# Designing a minibinder for a GntR-family transcriptional regulator from Bacillaceae

Target sequence: MDSIVKSEPFHIQAYKNIQRTLLEKEFSPGEQLTETSLAKKLGISRGPVREAIRMLLHDGLLVQKGVHVYVFDPQLKDVLDLYLCKERLEPLGARLAASNIDEPGIKELNSIISKTESALSNKSDNKEIASLNTDFHSLISKYSQNQQLIQFMNLIRAKNIYMRNVLLGDFTRKENFIDEHKNIADAIINRNPDAAETLMKEHIKNDLDTWKIIFNDQEGDEKL

Starting binder: MTLEEYRQTRREMYAELRRLRDGNNALYDAIEAEMKRRGVDDEDDLEALVEAREASSKEYLEQLELAQKTLLALWADVMEGQ

The two are predicted to dock like this:
């Protein structure tokens, strides 16, 4: 039996639209969302909207509190929790990429580094620099060739982009992170898995330390 | 500006954003209550409340963008003052 091939189902289109809207800061953190308001905004029925909401609840970009659904309202604790996961998964990704990256992957990695250097030298806007930073991490995950890791990192990336956008906006560490990226890339290109893992772990820790400095994590700050 | 002055300014700006968000959510609650009172399941006849909610959402997003631009500039000042 043959099925008719159609464009994407409406609930997938709604899911993608709502997710993009969240990531672009077009919903307020902690704002209530309803099927009725979203259906009106999207010009579609409530059924596809309800399913899109369920998908976003599973992603953690929406949160259910009782009978109501809210846009995820991240706090510093949510960032710290995500970074505990990143500290384990991204170093593993870098380690595996050092073993698995091929010649096209090496060219892509060098290109991202070169583009990042040019963007910093030209004082490009912080959105471009943040996008290049995201691309660097995504490429390393891709060339880990671990499909489970890639899937986990895609979810973490979406939540990290959202939390950065609503808590920090266009902030970036600038020069400090590019040297760290270059050192990680060199370890991967030179096929040094132990160094790639160690350098990535240090990089993720440096990113987290910046968050702690900006927000003054009271439990962590008392020992410093 | 000192780092602690920056942090205090950030807290104050986000506290005000939270007040705006709470007001916006109260409009969602008011719309839900009015739909229940009328026995309807859509917003089609609640134009004044919907307009207020949309205006409130727009104000929040404008203030968020302004706060984040301000905080980015203040962070640069903190780093220069070291």
């Amino acid at each position: 039996m043959d099925s008719i091939v159609k464009s994407e189902p409406f609930h997938i289109q709604a899911y993608k639209n709502i997710q993009r809207t969240l990531l672009e800061k077009e919903f307020s953190p902690g704002e209530q969302l309803t099927e009725t308001s979203l259906a009106k905004k999207l010009g579609i029925s409530r059924g596809p909207v309800r399913e899109a909401i369920r998908m976003l609840l599973h992603d953690g970009l929406l949160v259910q509190k009782g009978v109501h659904v809210y846009v995820f309202d991240p706090q510093l604790k949510d960032v710290l929790d995500l970074y505990l996961c990143k500290e384990r998964l991204e170093p593993l990704g870098a380690r595996l990429a050092a073993s698995n990256i091929d010649e096209p992957g090496i060219k892509e990695l060098n290109s991202i580094i070169s583009k990042t250097e040019s963007a910093l030298s030209n004082k490009s806007d912080n959105k471009e620099i943040a996008s290049l930073n995201t691309d660097f991490h995504s490429l390393i995950s891709k060339y880990s060739q671990n499909q489970q890791l890639i899937q986990f990192m895609n979810l973490i990336r979406a939540k990290n982009i959202y939390m950065r956008n609503v808590l920090l906006g266009d902030f970036t560490r600038k020069e400090n992170f590019i040297d760290e990226h270059k050192n990680i890339a060199d370890a991967i290109i030179n096929r040094n898995p132990d160094a790639a893992e160690t350098l990535m772990k240090e990089h993720i820790k440096n990113d987290l330390d910046t968050w702690k400095i900006i927000f003054n994590d009271q439990e962590g700050d008392e020992k410093l | 500006m000192t780092l602690e002055e920056y942090r205090q300014t950030r807290r104050e700006m986000y506290a005000e954003l939270r007040r705006l968000r709470d007001g916006n959510n109260a409009l969602y609650d008011a719309i839900e209550a009015e739909m229940k009172r009328r026995g309807v399941d859509d917003e089609d006849d609640l134009e004044a409340l919907v307009e207020a909610r949309e205006a409130s959402s727009k104000e929040y997003l404008e203030q968020l963008e302004l706060a984040q631009k301000t905080l980015l500039a203040l962070w640069a000042d903190v780093m220069e003052g070291q």

All structures and binding effects described here are computational predictions, not laboratory measurements.

## Leu3→Ile, Tyr14→Val and Leu61→Ile

The starting binder is the first baseline. Its Leu3 and Leu61 pack against target Ile213 and Glu26 respectively, and its Tyr14 hydrogen-bonds to the backbone of target Val166 and Leu167. How do three β-branched replacements fare?

Predicted binding is much weaker. Ile61 keeps its contact, but Ile3 only grazes its partner, and Val14 rests against target Leu224. Valine has no hydroxyl to make the tyrosine's bonds, which may contribute.

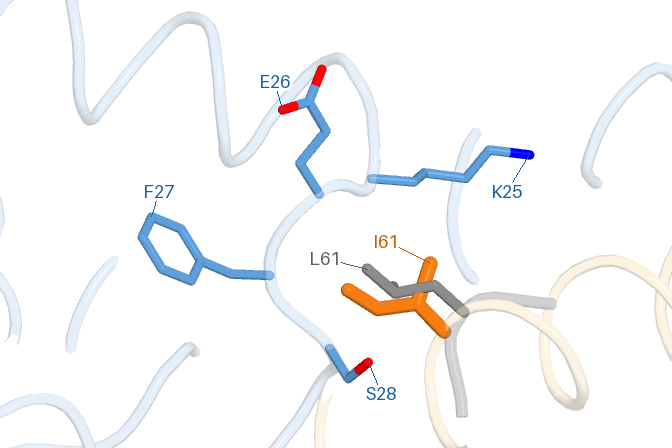
Binder Leu61→Ile near target Glu26, with the old side chain gray, the new one orange and target residues blue. Dashes in these pictures mark polar contacts in a single prediction; the text counts only contacts that most of the models share.

## Arg7→Phe, Glu32→Ser and Leu72→Asn

Binder Arg7 hydrogen-bonds to the backbone of target Ile213 and packs against Asn216. Binder Glu32 bonds to target His68, and binder Leu72 touches target Phe171. What follows from replacing all three?

Computed binding goes down sharply. Asn72 gains a bond to the backbone of target Leu168, but Phe7 and Ser32 lose their predecessors' hydrogen bonds. Those losses may outweigh the gain.

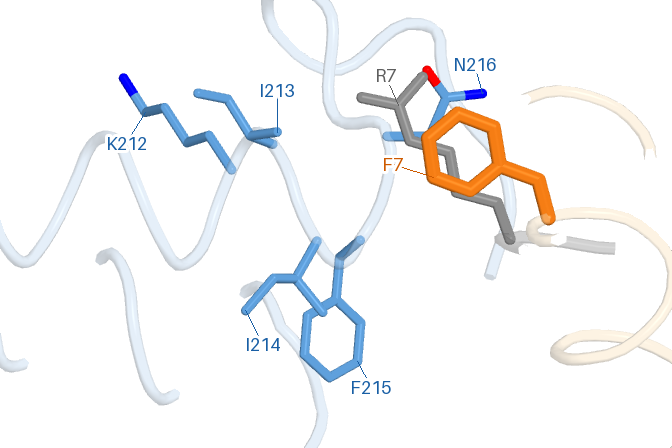
Binder Arg7→Phe beside target Ile213 and Asn216.

## Tyr28→Gly, Glu43→Arg and Tyr60→Met

Binder Tyr28 lies against target Glu31, Gln32 and Thr34, hydrogen-bonding to the first two. In the binder's loop, Glu43 bonds to target Thr36, while on its second helix Tyr60 covers target Ser28 and Pro29. Can both rings and the acid be exchanged?

This design is expected to be a far weaker binder, and its pose shifts. Gly28 hardly reaches the target, Arg43 packs without the hydrogen bond, and Met60 contacts target Glu31 instead. Lost packing and glycine's poor helix propensity are plausible causes.

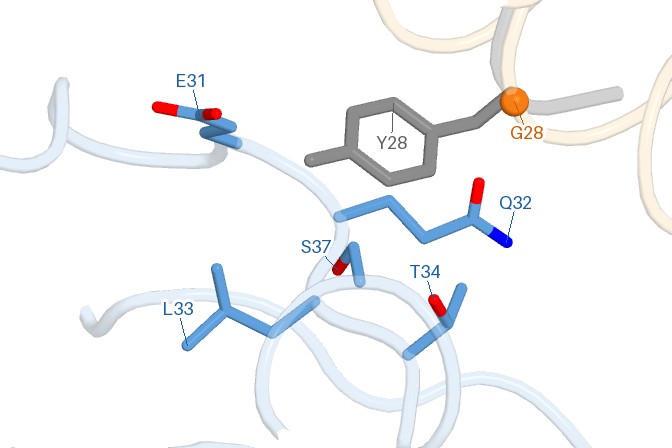
Binder Tyr28→Gly beside target Glu31, Gln32 and Thr34.

## Gln68→Asn

Binder Gln68, on the second helix, hydrogen-bonds to target Lys25 and the backbone of Asn165 and Val166, and touches Gly169. Does shortening it by one methylene matter?

Predicted binding is much weaker. Asn68 retains only the Val166 bond, and binder Tyr14 also loses its bonds to the target backbone. With these neighbors, the shorter amide apparently cannot sustain the network.

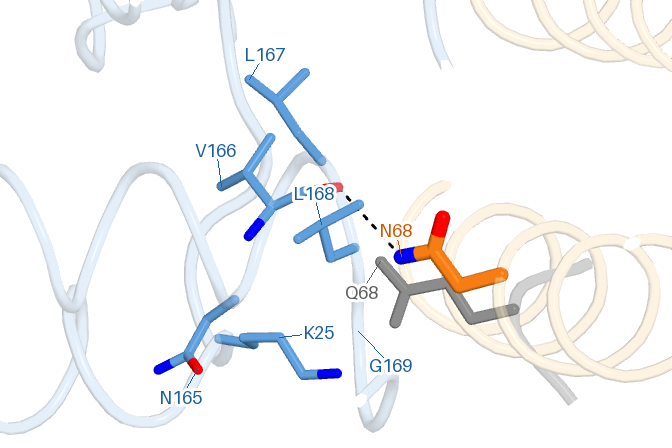
Binder Gln68→Asn near target Lys25, Asn165 and Val166.

## Arg7→Tyr, Glu43→Asp and Arg53→His

Binder Arg7 bonds to the backbone of target Ile213, binder Glu43 bonds to target Thr36, and binder Arg53 brushes target Ser37. How does this combination do?

Computed binding falls steeply, and no reliable pose emerges. Without one, new contacts cannot be read, and no single substitution can be blamed.

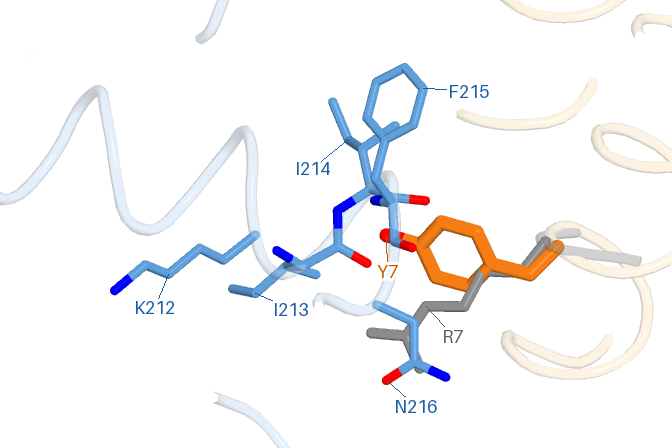
Binder Arg7→Tyr, overlaid on the baseline pose near target Ile213 and Asn216.

## Arg53→Phe

Binder Arg53, on the second helix, makes only glancing contact with target Ser37. What does an aromatic ring do here?

The design is expected to be a much weaker binder, and its placement is uncertain. So slight a contact does not explain the result. The arginine may instead support the binder's own structure or a favorable charge balance.

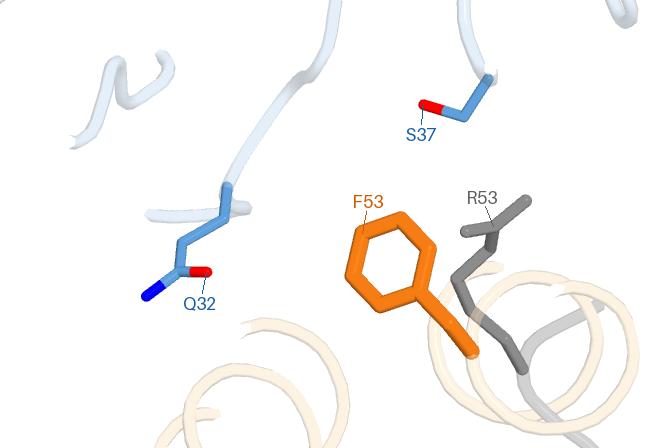
Binder Arg53→Phe with target Gln32 and Ser37.

## Tyr28→Thr, Leu64→Phe and Gln68→Asn

Binder Tyr28 spans target Glu31, Gln32 and Thr34, and binder Leu64 just reaches target Lys25 and Val166. Binder Gln68 bonds to target Lys25, Asn165 and Val166. What happens when the middle residue grows and the others shrink?

Predicted binding is stronger, and this design becomes the baseline. Phe64 packs against target Pro29 and Val166, Thr28 touches target Gln32, and Asn68 bonds to the Val166 backbone. Binder Glu32 and Met35 also pick up contacts with target Thr36.

Since Asn68 alone was unfavorable, its effect evidently depends on its companions. The ring at 64 may supply nonpolar packing that compensates for the shorter amide, although Thr28 could also contribute.

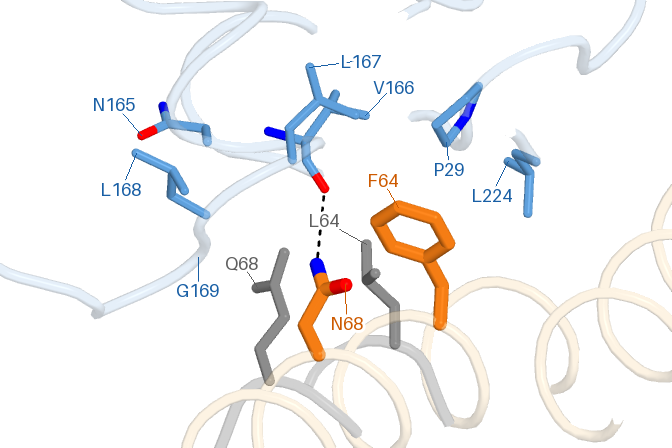
Binder Gln68→Asn and Leu64→Phe near target Pro29, Asn165 and Val166.

## Arg7→Lys, Asn24→Phe and Trp75→Leu

In the new baseline, binder Arg7 packs against target Asn216, binder Asn24 skims target Glu31, and binder Trp75 lies on target Ile213 and Ile214. How do these replacements compare?

Computed binding goes down markedly. Yet Lys7 bonds to the backbone of target Ile213 and Asn216, Phe24 packs against target Glu31, and Leu75 meets target Phe171 and Ile214. These contacts do not account for the drop, though a hydrophobic ring beside a carboxylate may be a poor match.

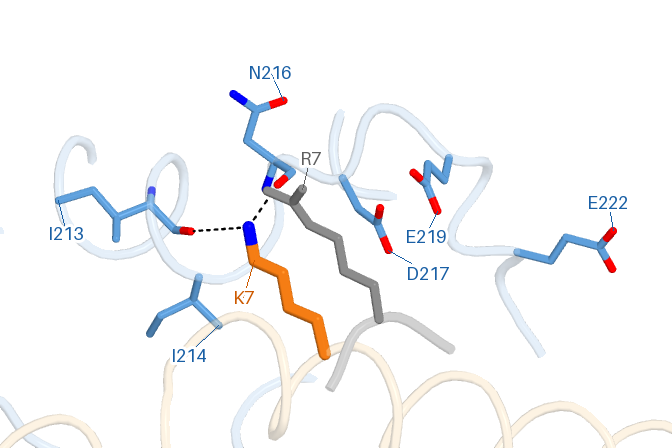
Binder Arg7→Lys near target Ile213 and Asn216.

## Tyr14→Asp, Arg18→Ile and Met35→Leu

On the binder's first helix, Tyr14 and Arg18 both pack against target Leu224, and Met35 touches target Thr36. Will shorter side chains serve?

Predicted binding is far weaker. Leu35 keeps its contact, but neither Asp14 nor Ile18 holds onto the target, and binder Asn68 loses its bond to target Val166. Reaching Leu224 from both positions probably calls for longer side chains.

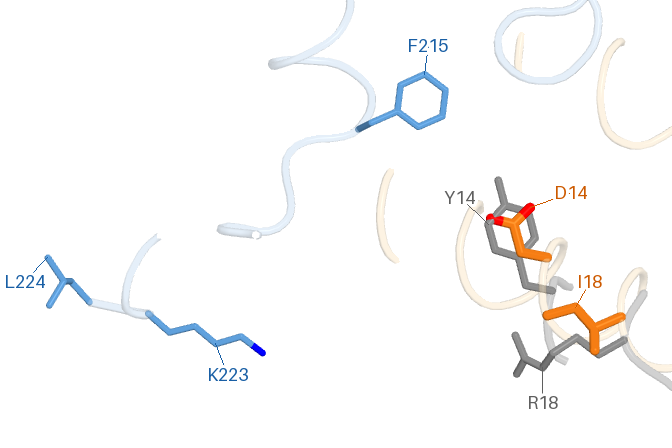
Binder Tyr14→Asp and Arg18→Ile near target Lys223 and Leu224.

## Asn25→Gly, Arg53→Asp and Glu65→Asp

Binder Asn25 hydrogen-bonds to the backbone of target Gly30 and Gln32. Binder Arg53 and Glu65 lightly touch target Ser37 and Lys25 respectively. What do a glycine and two aspartates bring?

The result is expected to be a much weaker binder, with no dependable pose. Glycine cannot reproduce the amide's bonds, but the change at the already sensitive position 53 is also suspect.

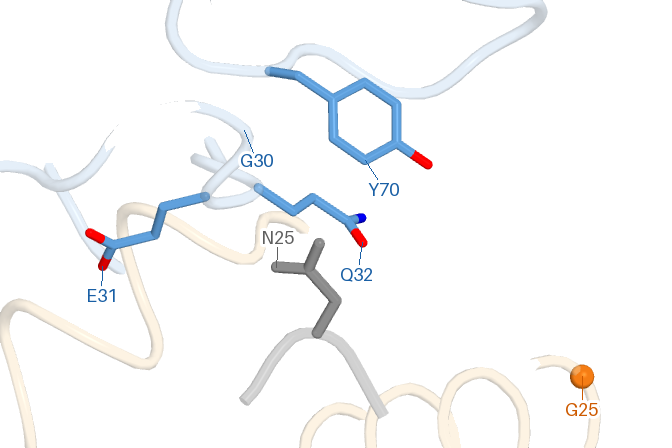
Binder Asn25→Gly, overlaid on the baseline pose beside target Gly30, Glu31 and Gln32.

## Arg18→Lys, Arg21→Ala and Leu72→Phe

Binder Arg18 touches target Leu224, and binder Arg21 forms a salt bridge with target Asp73 while resting on Gly30. Binder Leu72 packs against target Gly169, Asp170 and Phe171. How does the complex respond?

Computed binding drops heavily, and the binder cannot be placed with confidence. Alanine cannot form the salt bridge, and a ring at 72 might crowd the target loop; either could be responsible.

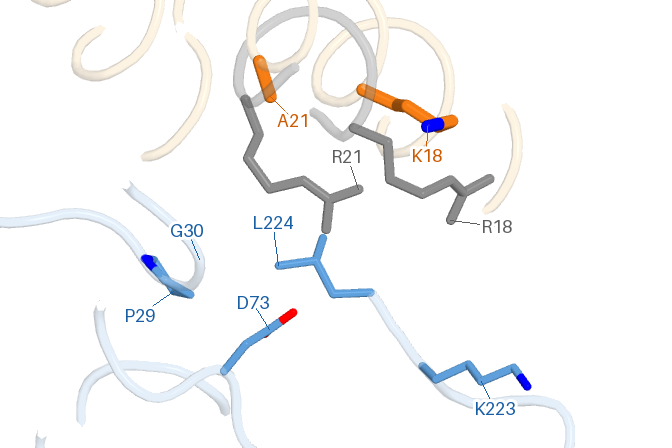
Binder Arg21→Ala and Arg18→Lys, overlaid on the baseline pose near target Gly30, Asp73 and Leu224.

## Arg11→Glu, Asn25→Lys and Glu32→Arg

Binder Arg11 has no lasting target contact, binder Asn25 bonds to the backbone of target Gly30 and Gln32, and binder Glu32 bonds to target Thr36. What does rearranging these charges do?

Predicted binding is much weaker, and the pose is unresolved. Lysine lacks asparagine's compact pairing of donor and acceptor, which may matter, although the two charge reversals cloud the picture.

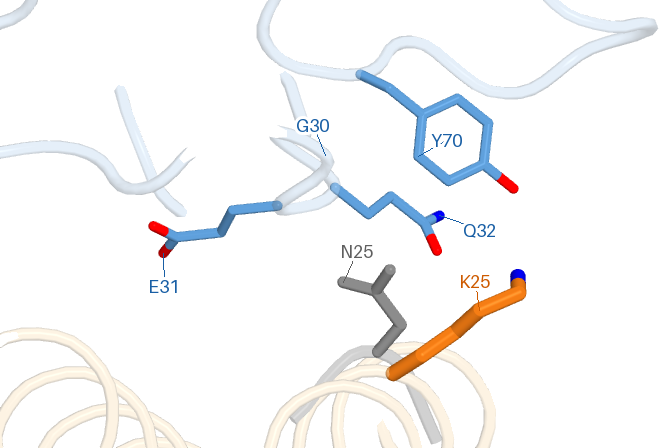
Binder Asn25→Lys, overlaid on the baseline pose beside target Gly30, Glu31 and Gln32.

## Asn24→Arg, Glu43→Ser and Leu61→Val

Binder Glu43 bonds to target Thr36 and touches Ser37. Binder Asn24 grazes target Glu31, and binder Leu61 grazes target Lys25, Glu26 and Ser28. Is there room for these changes?

Computed binding goes down a long way, leaving no trustworthy pose. Serine may be too short to reach Thr36, and valine suits helices less well than leucine, but neither effect is isolated.

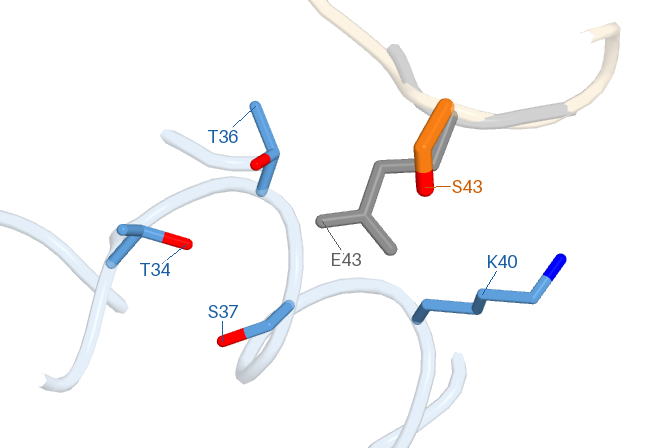
Binder Glu43→Ser, overlaid on the baseline pose near target Thr36 and Ser37.

## Arg21→Asn, Asn25→Ser and Glu65→Tyr

Binder Arg21 pairs with target Asp73, binder Asn25 bonds to the backbone of target Gly30 and Gln32, and binder Glu65 brushes target Lys25. Can other polar residues stand in?

This design is expected to be a far weaker binder, and it finds no convincing pose. Asn21 lacks the charge and Ser25 the amide, suggesting that polarity alone is insufficient here.

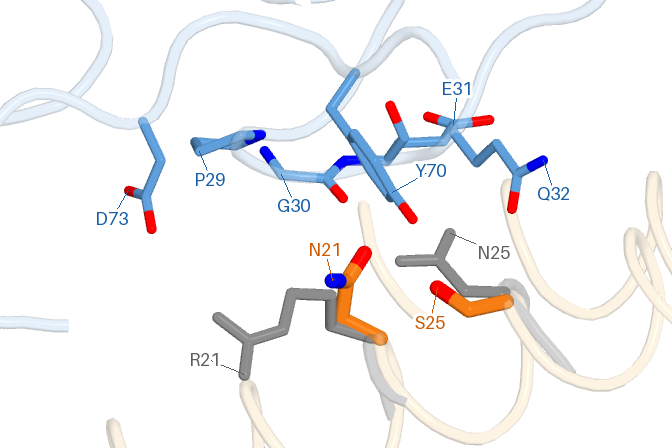
Binder Asn25→Ser and Arg21→Asn, overlaid on the baseline pose near target Gly30, Gln32 and Asp73.

## Trp75→Leu

Binder Trp75, late in the second helix, packs against target Ile213 and Ile214. What does leucine do on its own?

Predicted binding is stronger, so Leu75 joins the baseline. It packs against target Phe171 and Ile214, while binder Leu3, Tyr6 and Arg7 gain contacts with target Ile213 or Ile214. The smaller hydrophobic side chain seems to fit this patch better and let the first helix settle against it.

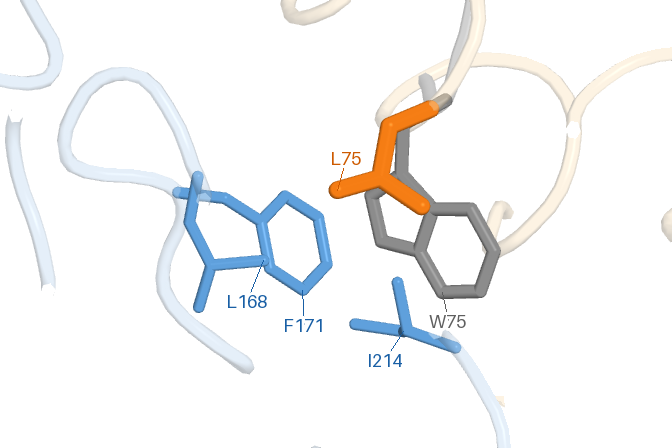
Binder Trp75→Leu near target Leu168, Phe171 and Ile214, with the old binder overlaid on the new pose.

## Arg7→Lys, Glu65→Gln and Leu72→Gly

Binder Arg7 now bonds to the backbone of target Ile213 and Ile214. Binder Glu65 scarcely meets target Lys25, and binder Leu72 packs against target Asn126, Gly169 and Phe171. What is the net effect of replacing them?

Computed binding goes up, and all three substitutions carry forward. Lys7 keeps the Ile213 bond, Gln65 bonds to target Glu26 and the Lys25 backbone, and Gly72 makes little contact. Binder Leu61 and Phe64 gain packing against target Phe27 and Lys25 respectively, suggesting a snugger fit along that loop.

With Lys7 and Leu75 now both in the baseline, Phe24 looks the likeliest culprit in the earlier design that combined the three.

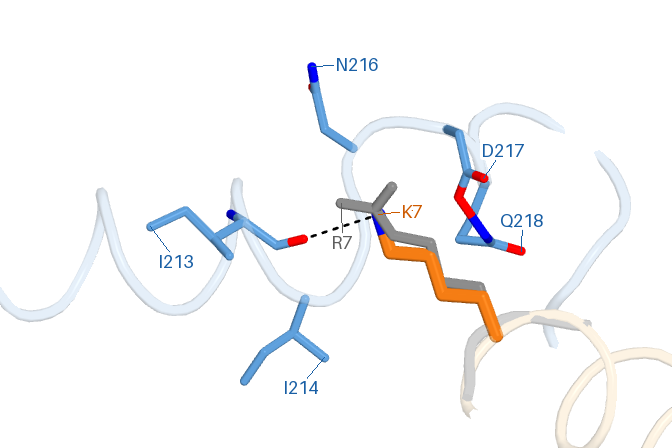
Binder Arg7→Lys near target Ile213, Ile214 and Asn216.

## Asn24→Ala, Asp45→Lys and Glu59→Arg

Binder Asn24 only skims target Glu31, and binder Asp45 and Glu59 have no persistent target contacts. Does a more positive surface make a difference?

Predicted binding is essentially unchanged, and the baseline stays. Ala24 still skims Glu31, while Lys45 and Arg59 stay clear of the target. Binder Glu32 gains a bond to target His68, perhaps offsetting the lost bonds between binder Asp41 and target Arg46.

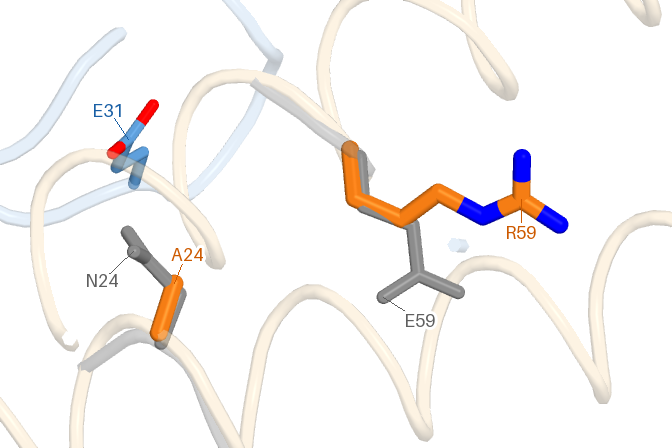
Binder Asn24→Ala and Glu59→Arg, shown with target Glu31.

## Gln65→Glu

Binder Gln65 hydrogen-bonds to target Glu26 and the backbone of Lys25. What happens when its amide becomes a carboxylate again?

Computed binding goes down, so Gln65 stays. Glu65 makes only faint contact with target Lys25, and the added packing by binder Leu61 and Phe64 disappears. Glutamate cannot donate hydrogen bonds and probably repels target Glu26. This single reversal supports a real role for the glutamine in the earlier gain.

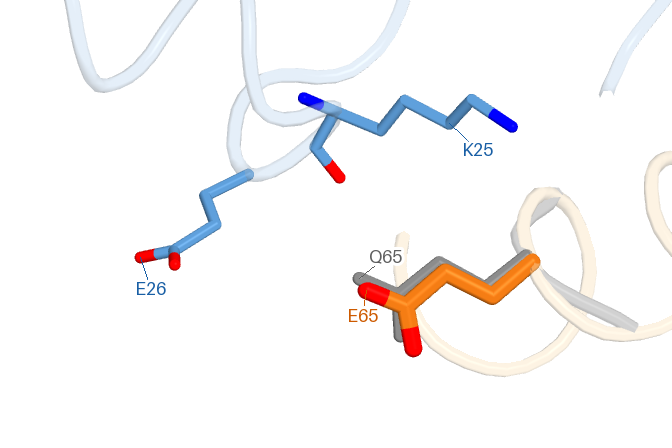
Binder Gln65→Glu beside target Lys25 and Glu26.

## The best design

The best design carries Arg7→Lys, Tyr28→Thr, Leu64→Phe, Glu65→Gln, Gln68→Asn, Leu72→Gly and Trp75→Leu. Its predicted binding is much stronger than the starting binder's, and its interface is modelled with confidence.

Its sequence: MTLEEYKQTRREMYAELRRLRDGNNALTDAIEAEMKRRGVDDEDDLEALVEAREASSKEYLEQFQLANKTLGALLADVMEGQ

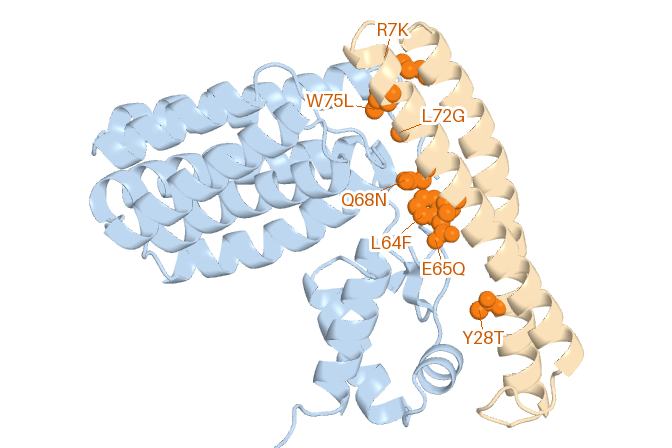
The whole complex, with the target pale blue, the binder pale orange and side chains that differ from the start as orange spheres.

## What this target wants from a binder

On the binder's first helix, the predictions favor Arg21 for its salt bridge to target Asp73 and Asn25 for its bonds to the backbone of target Gly30 and Gln32. They also favor a long basic donor at 7, facing target Ile213, and long side chains at 14 and 18, reaching target Leu224. Most of this evidence comes from combined substitutions.

On the second helix, single substitutions support a neutral amide at 65 beside target Glu26, leucine over tryptophan at 75 against target Phe171 and Ile214, and arginine over phenylalanine at 53. The predictions also favor Phe64 against target Pro29 and Val166, as part of a set with Thr28 and Asn68. Binder Tyr60 and Leu61 add packing along target Glu26 to Pro29, and Glu43 rests against target Thr36.

The predictions argue against an acid at binder position 65, shortening Gln68 in isolation, and probably a hydrophobic ring at 24. Binder positions 45 and 59 appear more forgiving, but as Arg53 shows, having little target contact does not make a residue safe to replace.